Mutations in a nanobody designed against 2-amino-3-ketobutyrate coenzyme A ligase

The nanobody covers a largely nonpolar surface formed by two helices and an extended loop on 2-amino-3-ketobutyrate coenzyme A ligase from Pseudomonadota. The target sequence may represent one domain of the enzyme. All structures and effects are computed rather than measured, each effect resting on a prediction of the interface.

Target sequence: MDILETIEKSNQARIQLAANSQHFRKRMTEIGFTLTPGDHPIIPIMLGDARLAQDMAAKMFKRGVYVTGFSYPVVPMGQARIRTQMSAKMTIAELDTAIDAFEQVGHELKILG

Starting nanobody sequence: QVQLQESGGGLVQAGGSLRLSCAASGNTSGIDLMGWYRQAPGKEREFVAGILSNGITRYADSVKGRFTISRDNAKNTVYLQMNSLKPEDTAVYYCAVLGEGGLVILSGNLYWGQGTQVTVSS

Predicted starting complex, target first:
Amino acid sequence: MDILETIEKSNQARIQLAANSQHFRKRMTEIGFTLTPGDHPIIPIMLGDARLAQDMAAKMFKRGVYVTGFSYPVVPMGQARIRTQMSAKMTIAELDTAIDAFEQVGHELKILG
Amino acid sequence: QVQLQESGGGLVQAGGSLRLSCAASGNTSGIDLMGWYRQAPGKEREFVAGILSNGITRYADSVKGRFTISRDNAKNTVYLQMNSLKPEDTAVYYCAVLGEGGLVILSGNLYWGQGTQVTVSS
């Protein structure tokens, strides 16, 4: 692979990473989750309660989606969250699989209603 | 810089049992998810079982009740006890690990070992 091909694949990955991040932010916000603002591919989903973060992570894992809940003392008490990190390698269909799982779990845990 | 070494594969008759092991070495700090995937010839790699450092497990429907995943956190080793083996379980079994953070679809990309062959004869 020459230098021009390497640069082009890097640009394609950067573009796909931005598209994935925008898609995830848009869909998750539409569903009703509270995200931190911005366009960064690290996307926290703010839950507040440590028990909710732990329960969401466990239920997501049972649905085939690995995420990590962060709570005190890693973050301040009352600021528990699920921290996601987008990947350029994920397809929109894979993102939608994860988003659908978040929606189902959000309703089960009464985060979304 | 994590090295994975799978072992325990082999040839077994239908109805038999095998126990797979996978030891992680090198920079193992922060390993949270450990699991097993398999790939039969001509098929896509599929999730078999996973276990988190806090003990929560998930199994593919095709192996529930027959396979048991466990881990020894002190040894950074994950095990897969496979009972009531069927010819359909014939595959290369891959160990996988992942540290905390991120978003991962379990059917997606993970860091893989070299694999160990399991062959179940009828």
């Amino acid at each position: 692979m020459d230098i021009l091909e390497t640069i082009e694949k890097s640009n394609q990955a950067r573009i796909q990473l931005a598209a994935n991040s925008q898609h995830f932010r848009k869909r998750m916000t539409e569903i009703g989750f509270t995200l931190t603002p911005g366009d960064h591919p690290i996307i926290p989903i703010m839950l507040g309660d440590a028990r909710l973060a732990q329960d969401m992570a466990a239920k997501m894992f049972k649905r085939g989606v690995y995420v990590t809940g962060f709570s005190y003392p890693v973050v301040p008490m009352g600021q528990a969250r699920i921290r996601t990190q987008m990947s350029a390698k994920m397809t929109i269909a894979e993102l939608d699989t994860a988003i659908d799982a978040f929606e189902q779990v959000g309703h089960e845990l009464k985060i979304l209603g | 810089q994590v090295q994975l070494q799978e072992s325990g594969g082999g040839l077994v008759q239908a109805g038999g049992s095998l126990r797979l092991s996978c030891a992680a070495s090198g920079n193992t700090s922060g390993i949270d998810l450990m699991g097993w995937y398999r790939q039969a010839p001509g098929k896509e790699r599929e999730f078999v079982a996973g276990i988190l450092s806090n003990g929560i497990t998930r199994y593919a429907d095709s192996v529930k009740g027959r396979f048991t995943i466990s881990r020894d956190n002190a040894k950074n080793t994950v095990y897969l006890q496979m009972n009531s083996l069927k010819p359909e379980d014939t595959a290369v079994y891959y160990c996988a690990v992942l540290g905390e953070g991120g978003l991962v679809i379990l059917s997606g990309n993970l860091y893989w070992g070299q694999g160990t062959q399991v062959t179940v004869s009828s």

Residues are numbered sequentially along each chain, not by an antibody scheme. Initially, the binder's CDR1 and CDR2 loops lie against target Phe61 and Tyr66 and their neighbors. CDR3 runs along the target loop from Gly64 to Thr68 and reaches the helix bearing Glu94 and Ala98. Mutations are in the binder, and each mutant is compared with the parent sequence, the best design up to that point.

Mutant 1. As a result of Leu52Ile and Arg58Tyr, both in CDR2, predicted affinity is lost. In the parent, Leu52 packs against target Phe61 and Tyr66, while Arg58 lies against target Phe61, Lys62 and Gly64 and hydrogen bonds to the Lys62 backbone. The mutant has no reliable pose, and the two effects cannot be separated here.

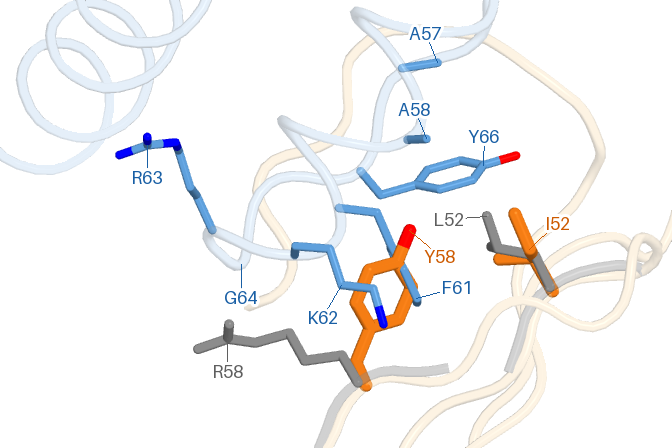
Leu52Ile and Arg58Tyr, overlaid on the parent pose near target Phe61, Lys62 and Tyr66, with old side chains gray, new ones orange and target residues blue. Dashes in these pictures mark polar contacts in a single prediction; a bond that most other predictions lack is treated as absent in the text.

Mutant 2. The sequence containing Arg58Tyr alone is predicted to bind more loosely. No dependable pose emerges, so this mutation suffices to unsettle the complex. In the present arrangement, a rigid ring may be unable to follow the flexible arginine to the backbone of target Lys62.

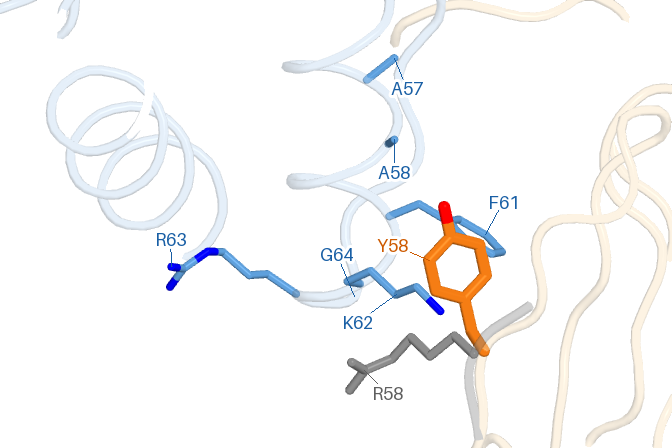
Arg58Tyr, overlaid on the parent pose near target Phe61, Lys62 and Gly64.

Mutant 3. In the modelled complex, the Gly50Ala and Arg58Pro variant binds less favorably than the parent. Its placement is uncertain. Gly50, in CDR2, only grazes target Phe61, and alanine adds a methyl group there. Proline removes arginine's hydrogen-bond donors and constrains the backbone. Either change could be responsible.

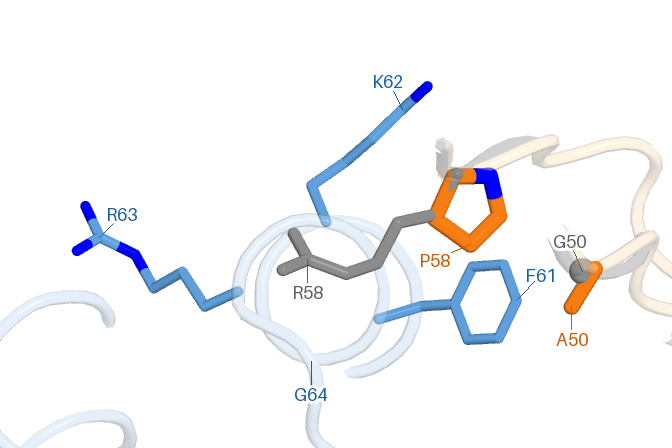
Gly50Ala and Arg58Pro, overlaid on the parent pose near target Phe61 and Lys62.

Mutant 4. For Leu52Phe, predicted binding is down. Leucine fits against the rings of target Phe61 and Tyr66, whereas the phenylalanine mutant cannot be placed with confidence. Both side chains are hydrophobic, so size or shape is the likelier difficulty.

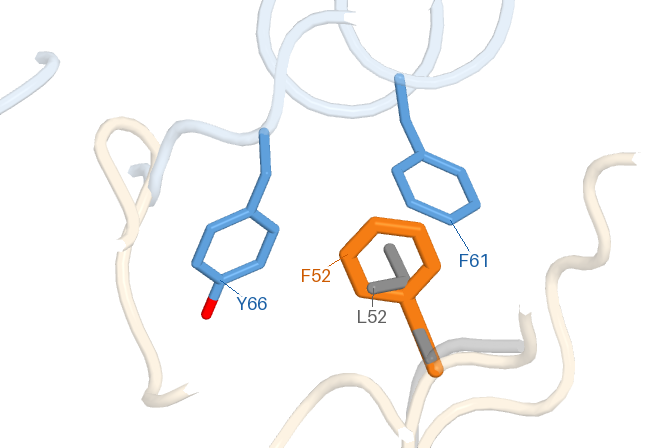
Leu52Phe, overlaid on the parent pose near target Phe61 and Tyr66.

Mutant 5. Arg58His costs the binder predicted affinity. No convincing pose replaces the one in which arginine meets target Phe61, Lys62 and Gly64. Histidine can donate a hydrogen bond, but it is shorter and stiffer, which suggests that polarity alone does not substitute for arginine here.

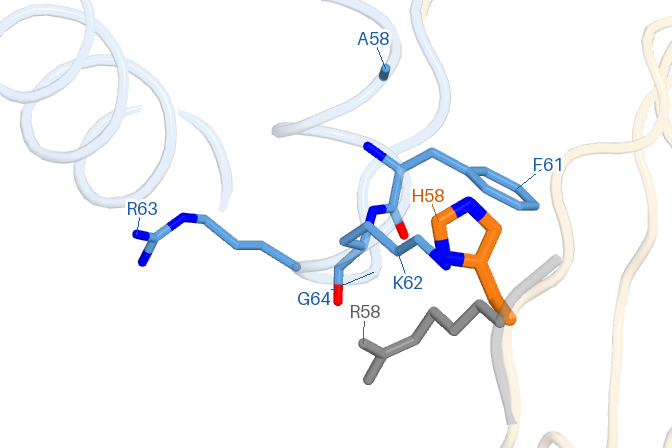
Arg58His, overlaid on the parent pose near target Phe61, Lys62 and Gly64.

Mutant 6. The sequence containing Gly50Tyr and Gly101Val is expected to bind more loosely. Its position on the target is unresolved. In the parent, Gly50 sits at the edge of target Phe61, and the backbone of Gly101, in CDR3, hydrogen bonds to target Thr68. Both mutations add bulk and reduce backbone freedom, and neither is isolated.

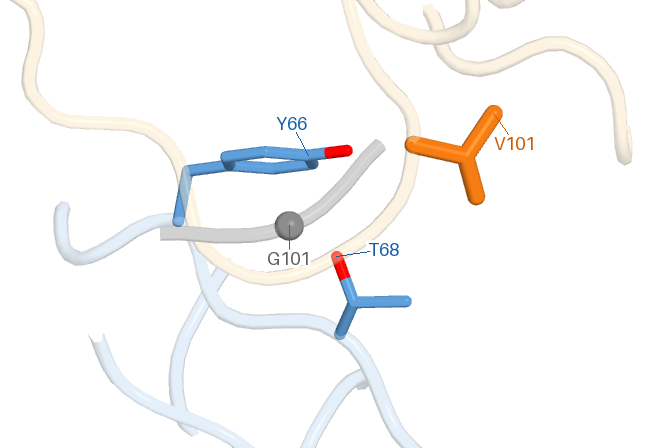
Gly101Val, overlaid on the parent pose near target Tyr66 and Thr68.

Mutant 7. In the model, the Leu103Asn variant binds about as favorably as the parent. Leu103, in CDR3, packs against target Met90 and Ala98, whereas the polar asparagine only brushes target Tyr66, Val67 and Gln85. The pose shifts, and binder Arg58, Gly99 and Gly101 lose their hydrogen bonds to target Lys62, Tyr66 and Thr68, respectively. The contacts do not explain why this costs so little. The parent is retained.

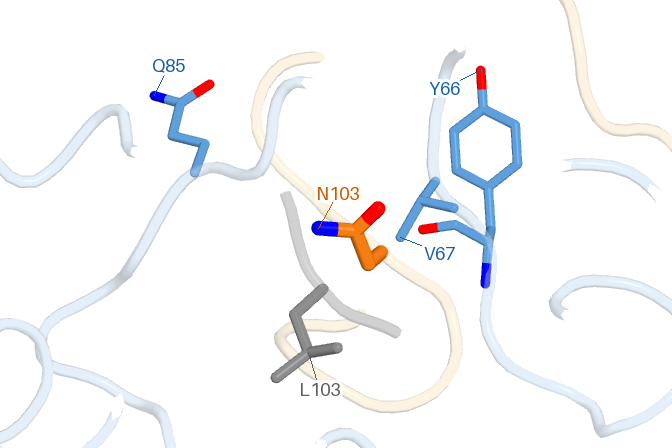
Leu103Asn near target Tyr66, Val67 and Gln85, with the parent overlaid on the new pose.

Mutant 8. With Asp32Pro and Arg58Val, computed binding falls. Asp32, in CDR1, packs against target Tyr66 and hydrogen bonds to it. Proline lacks the carboxylate, and valine lacks arginine's reach toward target Lys62. No trustworthy pose remains to show which loss matters more.

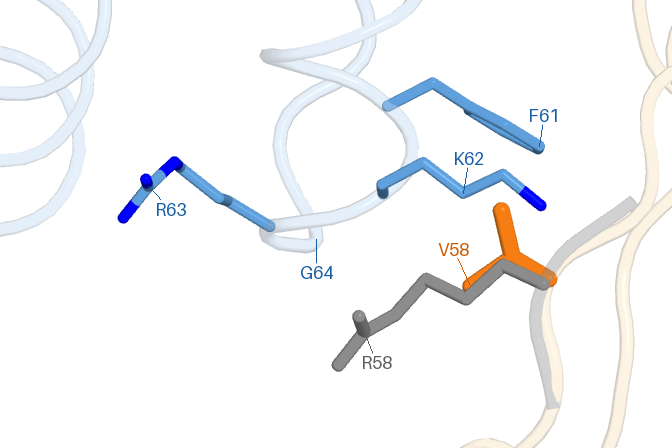
Arg58Val, overlaid on the parent pose near target Phe61, Lys62 and Gly64.

Mutant 9. As a result of Leu52Tyr, predicted affinity declines. As with phenylalanine, the model settles on no clear pose. The two results suggest that an aromatic ring, with or without a hydroxyl, fits poorly where leucine meets target Phe61 and Tyr66.

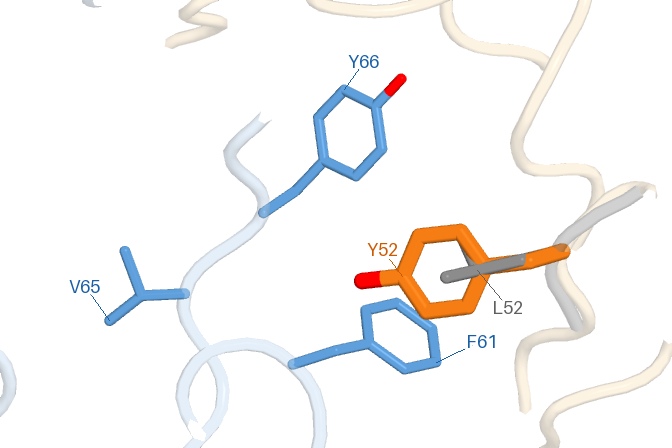
Leu52Tyr, overlaid on the parent pose near target Phe61 and Tyr66.

Mutant 10. The sequence containing Gly101Tyr is predicted to bind about as tightly as the parent. The backbone hydrogen bond to target Thr68 persists, and the new ring rests against target Gln85. There is evidently room for a large side chain, but touching this polar residue brings no clear benefit. The starting sequence remains the parent.

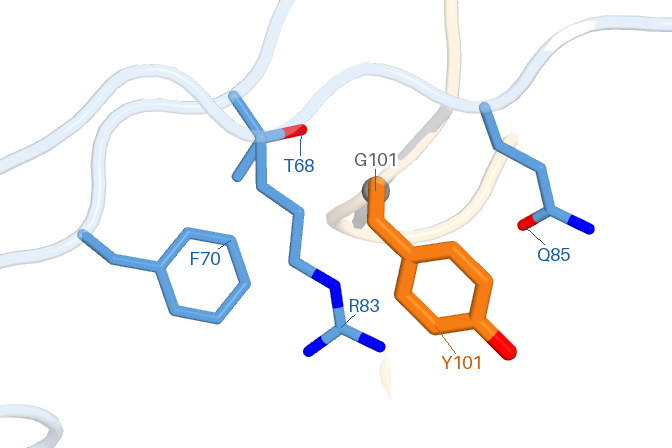
Gly101Tyr near target Thr68, Phe70 and Gln85.

Mutant 11. In the modelled complex, the Ile105Leu variant binds far more favorably than the parent. Ile105, in CDR3, packs against target Val65, Met90, Glu94 and Ala98. Leucine keeps these contacts and adds target Thr97. Moving the branch one carbon away from the backbone probably lets an equally large nonpolar side chain sit better against the helix. This mutant becomes the parent sequence.

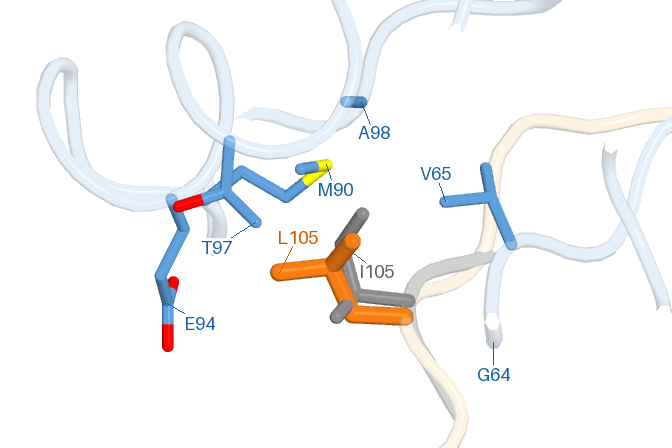
Ile105Leu near target Val65, Met90, Glu94, Thr97 and Ala98.

Mutant 12. For Arg58Tyr on the new parent, predicted binding is sharply down. Arginine's contacts with target Phe61, Lys62 and Gly64 again give way to an uncertain pose. The improvement at binder position 105 does not make tyrosine tolerable.

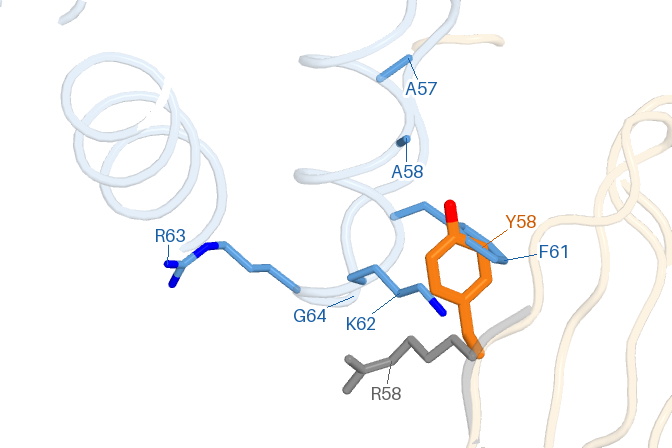
Arg58Tyr, overlaid on the parent pose near target Ala58, Phe61 and Lys62.

Mutant 13. As a result of Arg58Tyr together with Gly99Phe, predicted affinity is gained. Binder Tyr58 packs against target Ala58 and Phe61, giving up arginine's hydrogen bond to target Lys62. Phe99, in CDR3, keeps glycine's backbone hydrogen bond to target Tyr66 and adds no packing on the target. Elsewhere, binder framework residue Phe47 meets target Phe61, binder Leu52 leaves target Phe61 and Tyr66, and binder Ile56 leaves target Ala58. Because Arg58Tyr alone is unfavorable, Phe99 may act indirectly, perhaps by shaping CDR3 to favor an arrangement that suits tyrosine. Gly99Phe is not tested alone. Both mutations are carried forward.

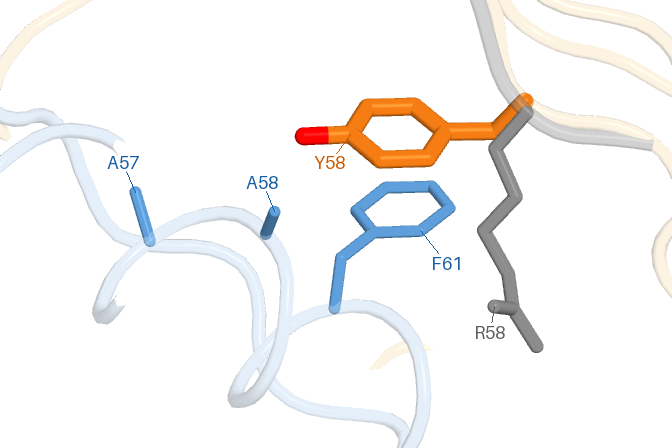
Arg58Tyr near target Ala57, Ala58 and Phe61, with the parent overlaid on the new pose.

Mutant 14. The sequence containing Leu105Thr is predicted to bind much more loosely. In this parent, Leu105 packs against target Glu94, Thr97 and Ala98, and with threonine the pose becomes unreliable. Threonine is smaller, polar and, like isoleucine, branched next to the backbone. The three residues together suggest a need for leucine's nonpolar bulk and shape.

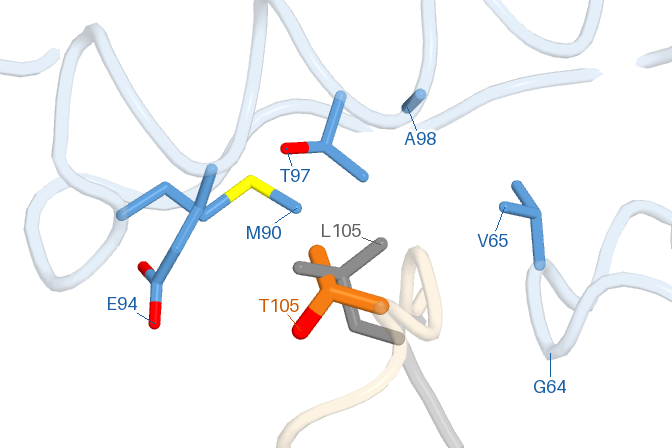
Leu105Thr near target Val65, Glu94, Thr97 and Ala98.

Mutant 15. In the model, the Glu100Leu variant binds far less favorably than the parent. Glu100, in CDR3, makes only glancing contact with target Tyr66, Thr68 and Phe70, and leucine just grazes Tyr66. Such slight contacts do not account for so large a loss, although the position may prefer a charged or polar group.

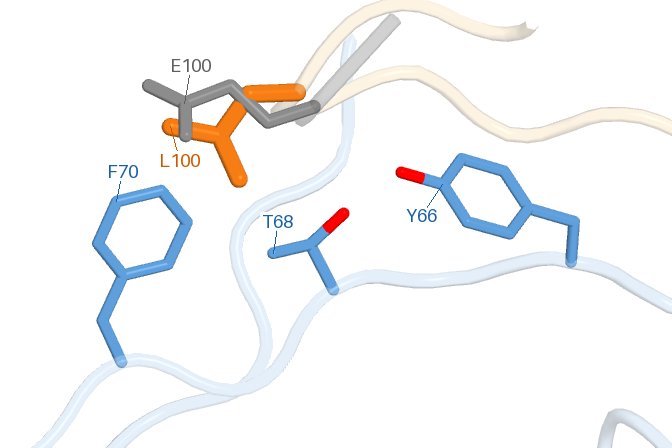
Glu100Leu near target Tyr66, Thr68 and Phe70.

Mutant 16. For Glu100Asp, predicted binding is up. In place of glutamate's light contacts, aspartate forms a hydrogen bond to target Tyr66. The shorter side chain keeps the charge and probably positions its carboxylate better, consistent with the poor result for nonpolar leucine. This mutant becomes the parent sequence.

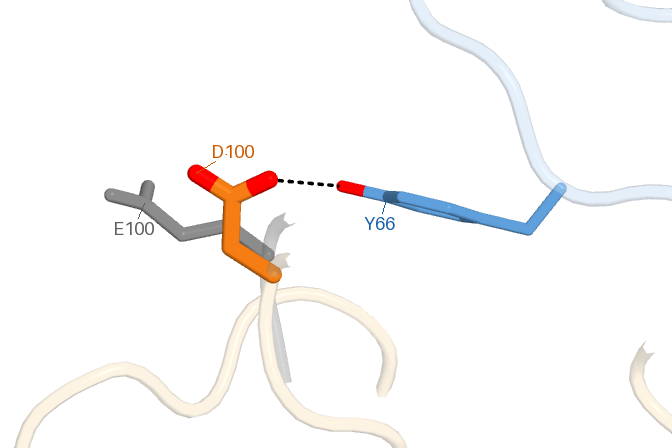
Glu100Asp near target Tyr66, with the parent overlaid on the new pose.

Mutant 17. As a result of Leu106Thr, much predicted affinity is lost. Leu106, in CDR3, packs against target Phe61 and Gly64 and forms a backbone-to-backbone hydrogen bond with Gly64. The mutant has no credible pose. Threonine could in principle make the same backbone bond, so the loss of nonpolar packing is the likelier cause.

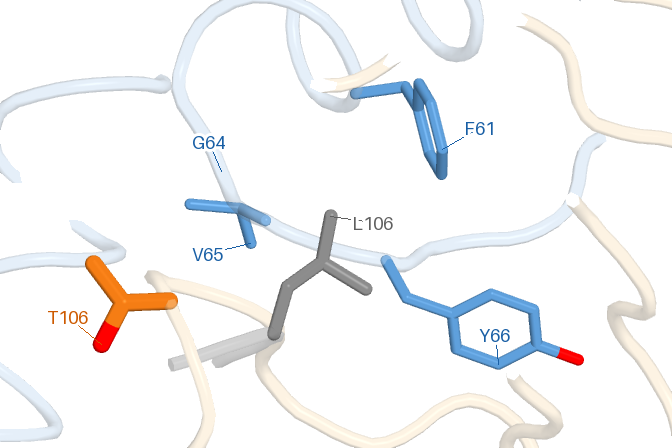
Leu106Thr, overlaid on the parent pose near target Phe61 and Gly64.

Mutant 18. The sequence containing Leu106Phe is expected to bind much more loosely. It too cannot be placed reliably. Phenylalanine is hydrophobic but larger and flatter than leucine. Since both a smaller and a larger residue fare badly, the space beside target Phe61 and Gly64 appears to demand a close fit. The parent is retained.

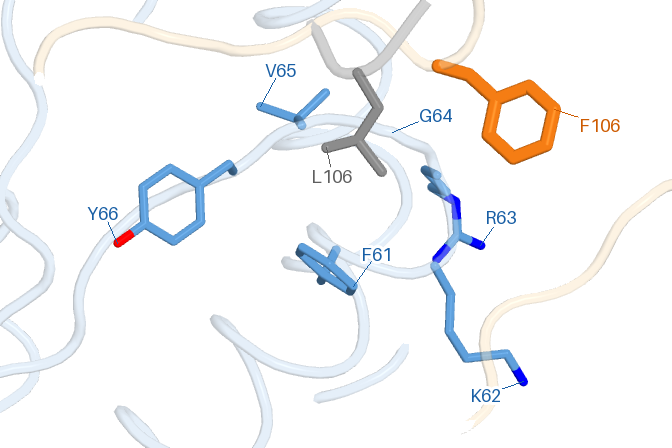
Leu106Phe near target Phe61, Gly64 and Val65.

The best design overall is mutant 16, which carries Arg58Tyr, Gly99Phe, Glu100Asp and Ile105Leu. It is predicted to bind far better than the starting design, and its interface is modelled with confidence.

Final nanobody sequence: QVQLQESGGGLVQAGGSLRLSCAASGNTSGIDLMGWYRQAPGKEREFVAGILSNGITYYADSVKGRFTISRDNAKNTVYLQMNSLKPEDTAVYYCAVLFDGGLVLLSGNLYWGQGTQVTVSS

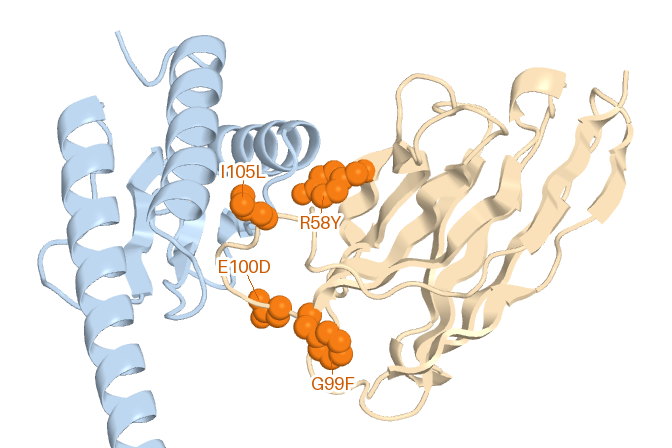
The final complex, with the target pale blue, the binder pale orange and side chains that differ from the start shown as orange spheres.

The predictions favor a binder that surrounds target Phe61 with nonpolar and aromatic side chains, here Leu33, Phe47, Tyr58 and Leu106, while binder Asp61 forms a salt bridge with target Lys62. Target Tyr66 takes both packing, from binder Leu98 and Val104, and hydrogen bonds, from binder Asp32 and Asp100. The backbones of binder Val104 and Leu106 pair with those of target Tyr66 and Gly64. Binder Leu105 covers target Val65, Glu94, Thr97 and Ala98, and binder Leu103 meets target Phe24 and Ala98.

Among the residues tried, the predictions favor leucine at binder positions 105 and 106, aspartate at 100, and tyrosine at 58 only when accompanied by Phe99. Positions 101 and 103 appear more tolerant, each on the evidence of one single mutant of the starting design. The predictions disfavor threonine at 105 or 106, phenylalanine at 106, leucine at 100 and, in the starting arrangement, aromatic rings at 52 or replacing Arg58 on its own.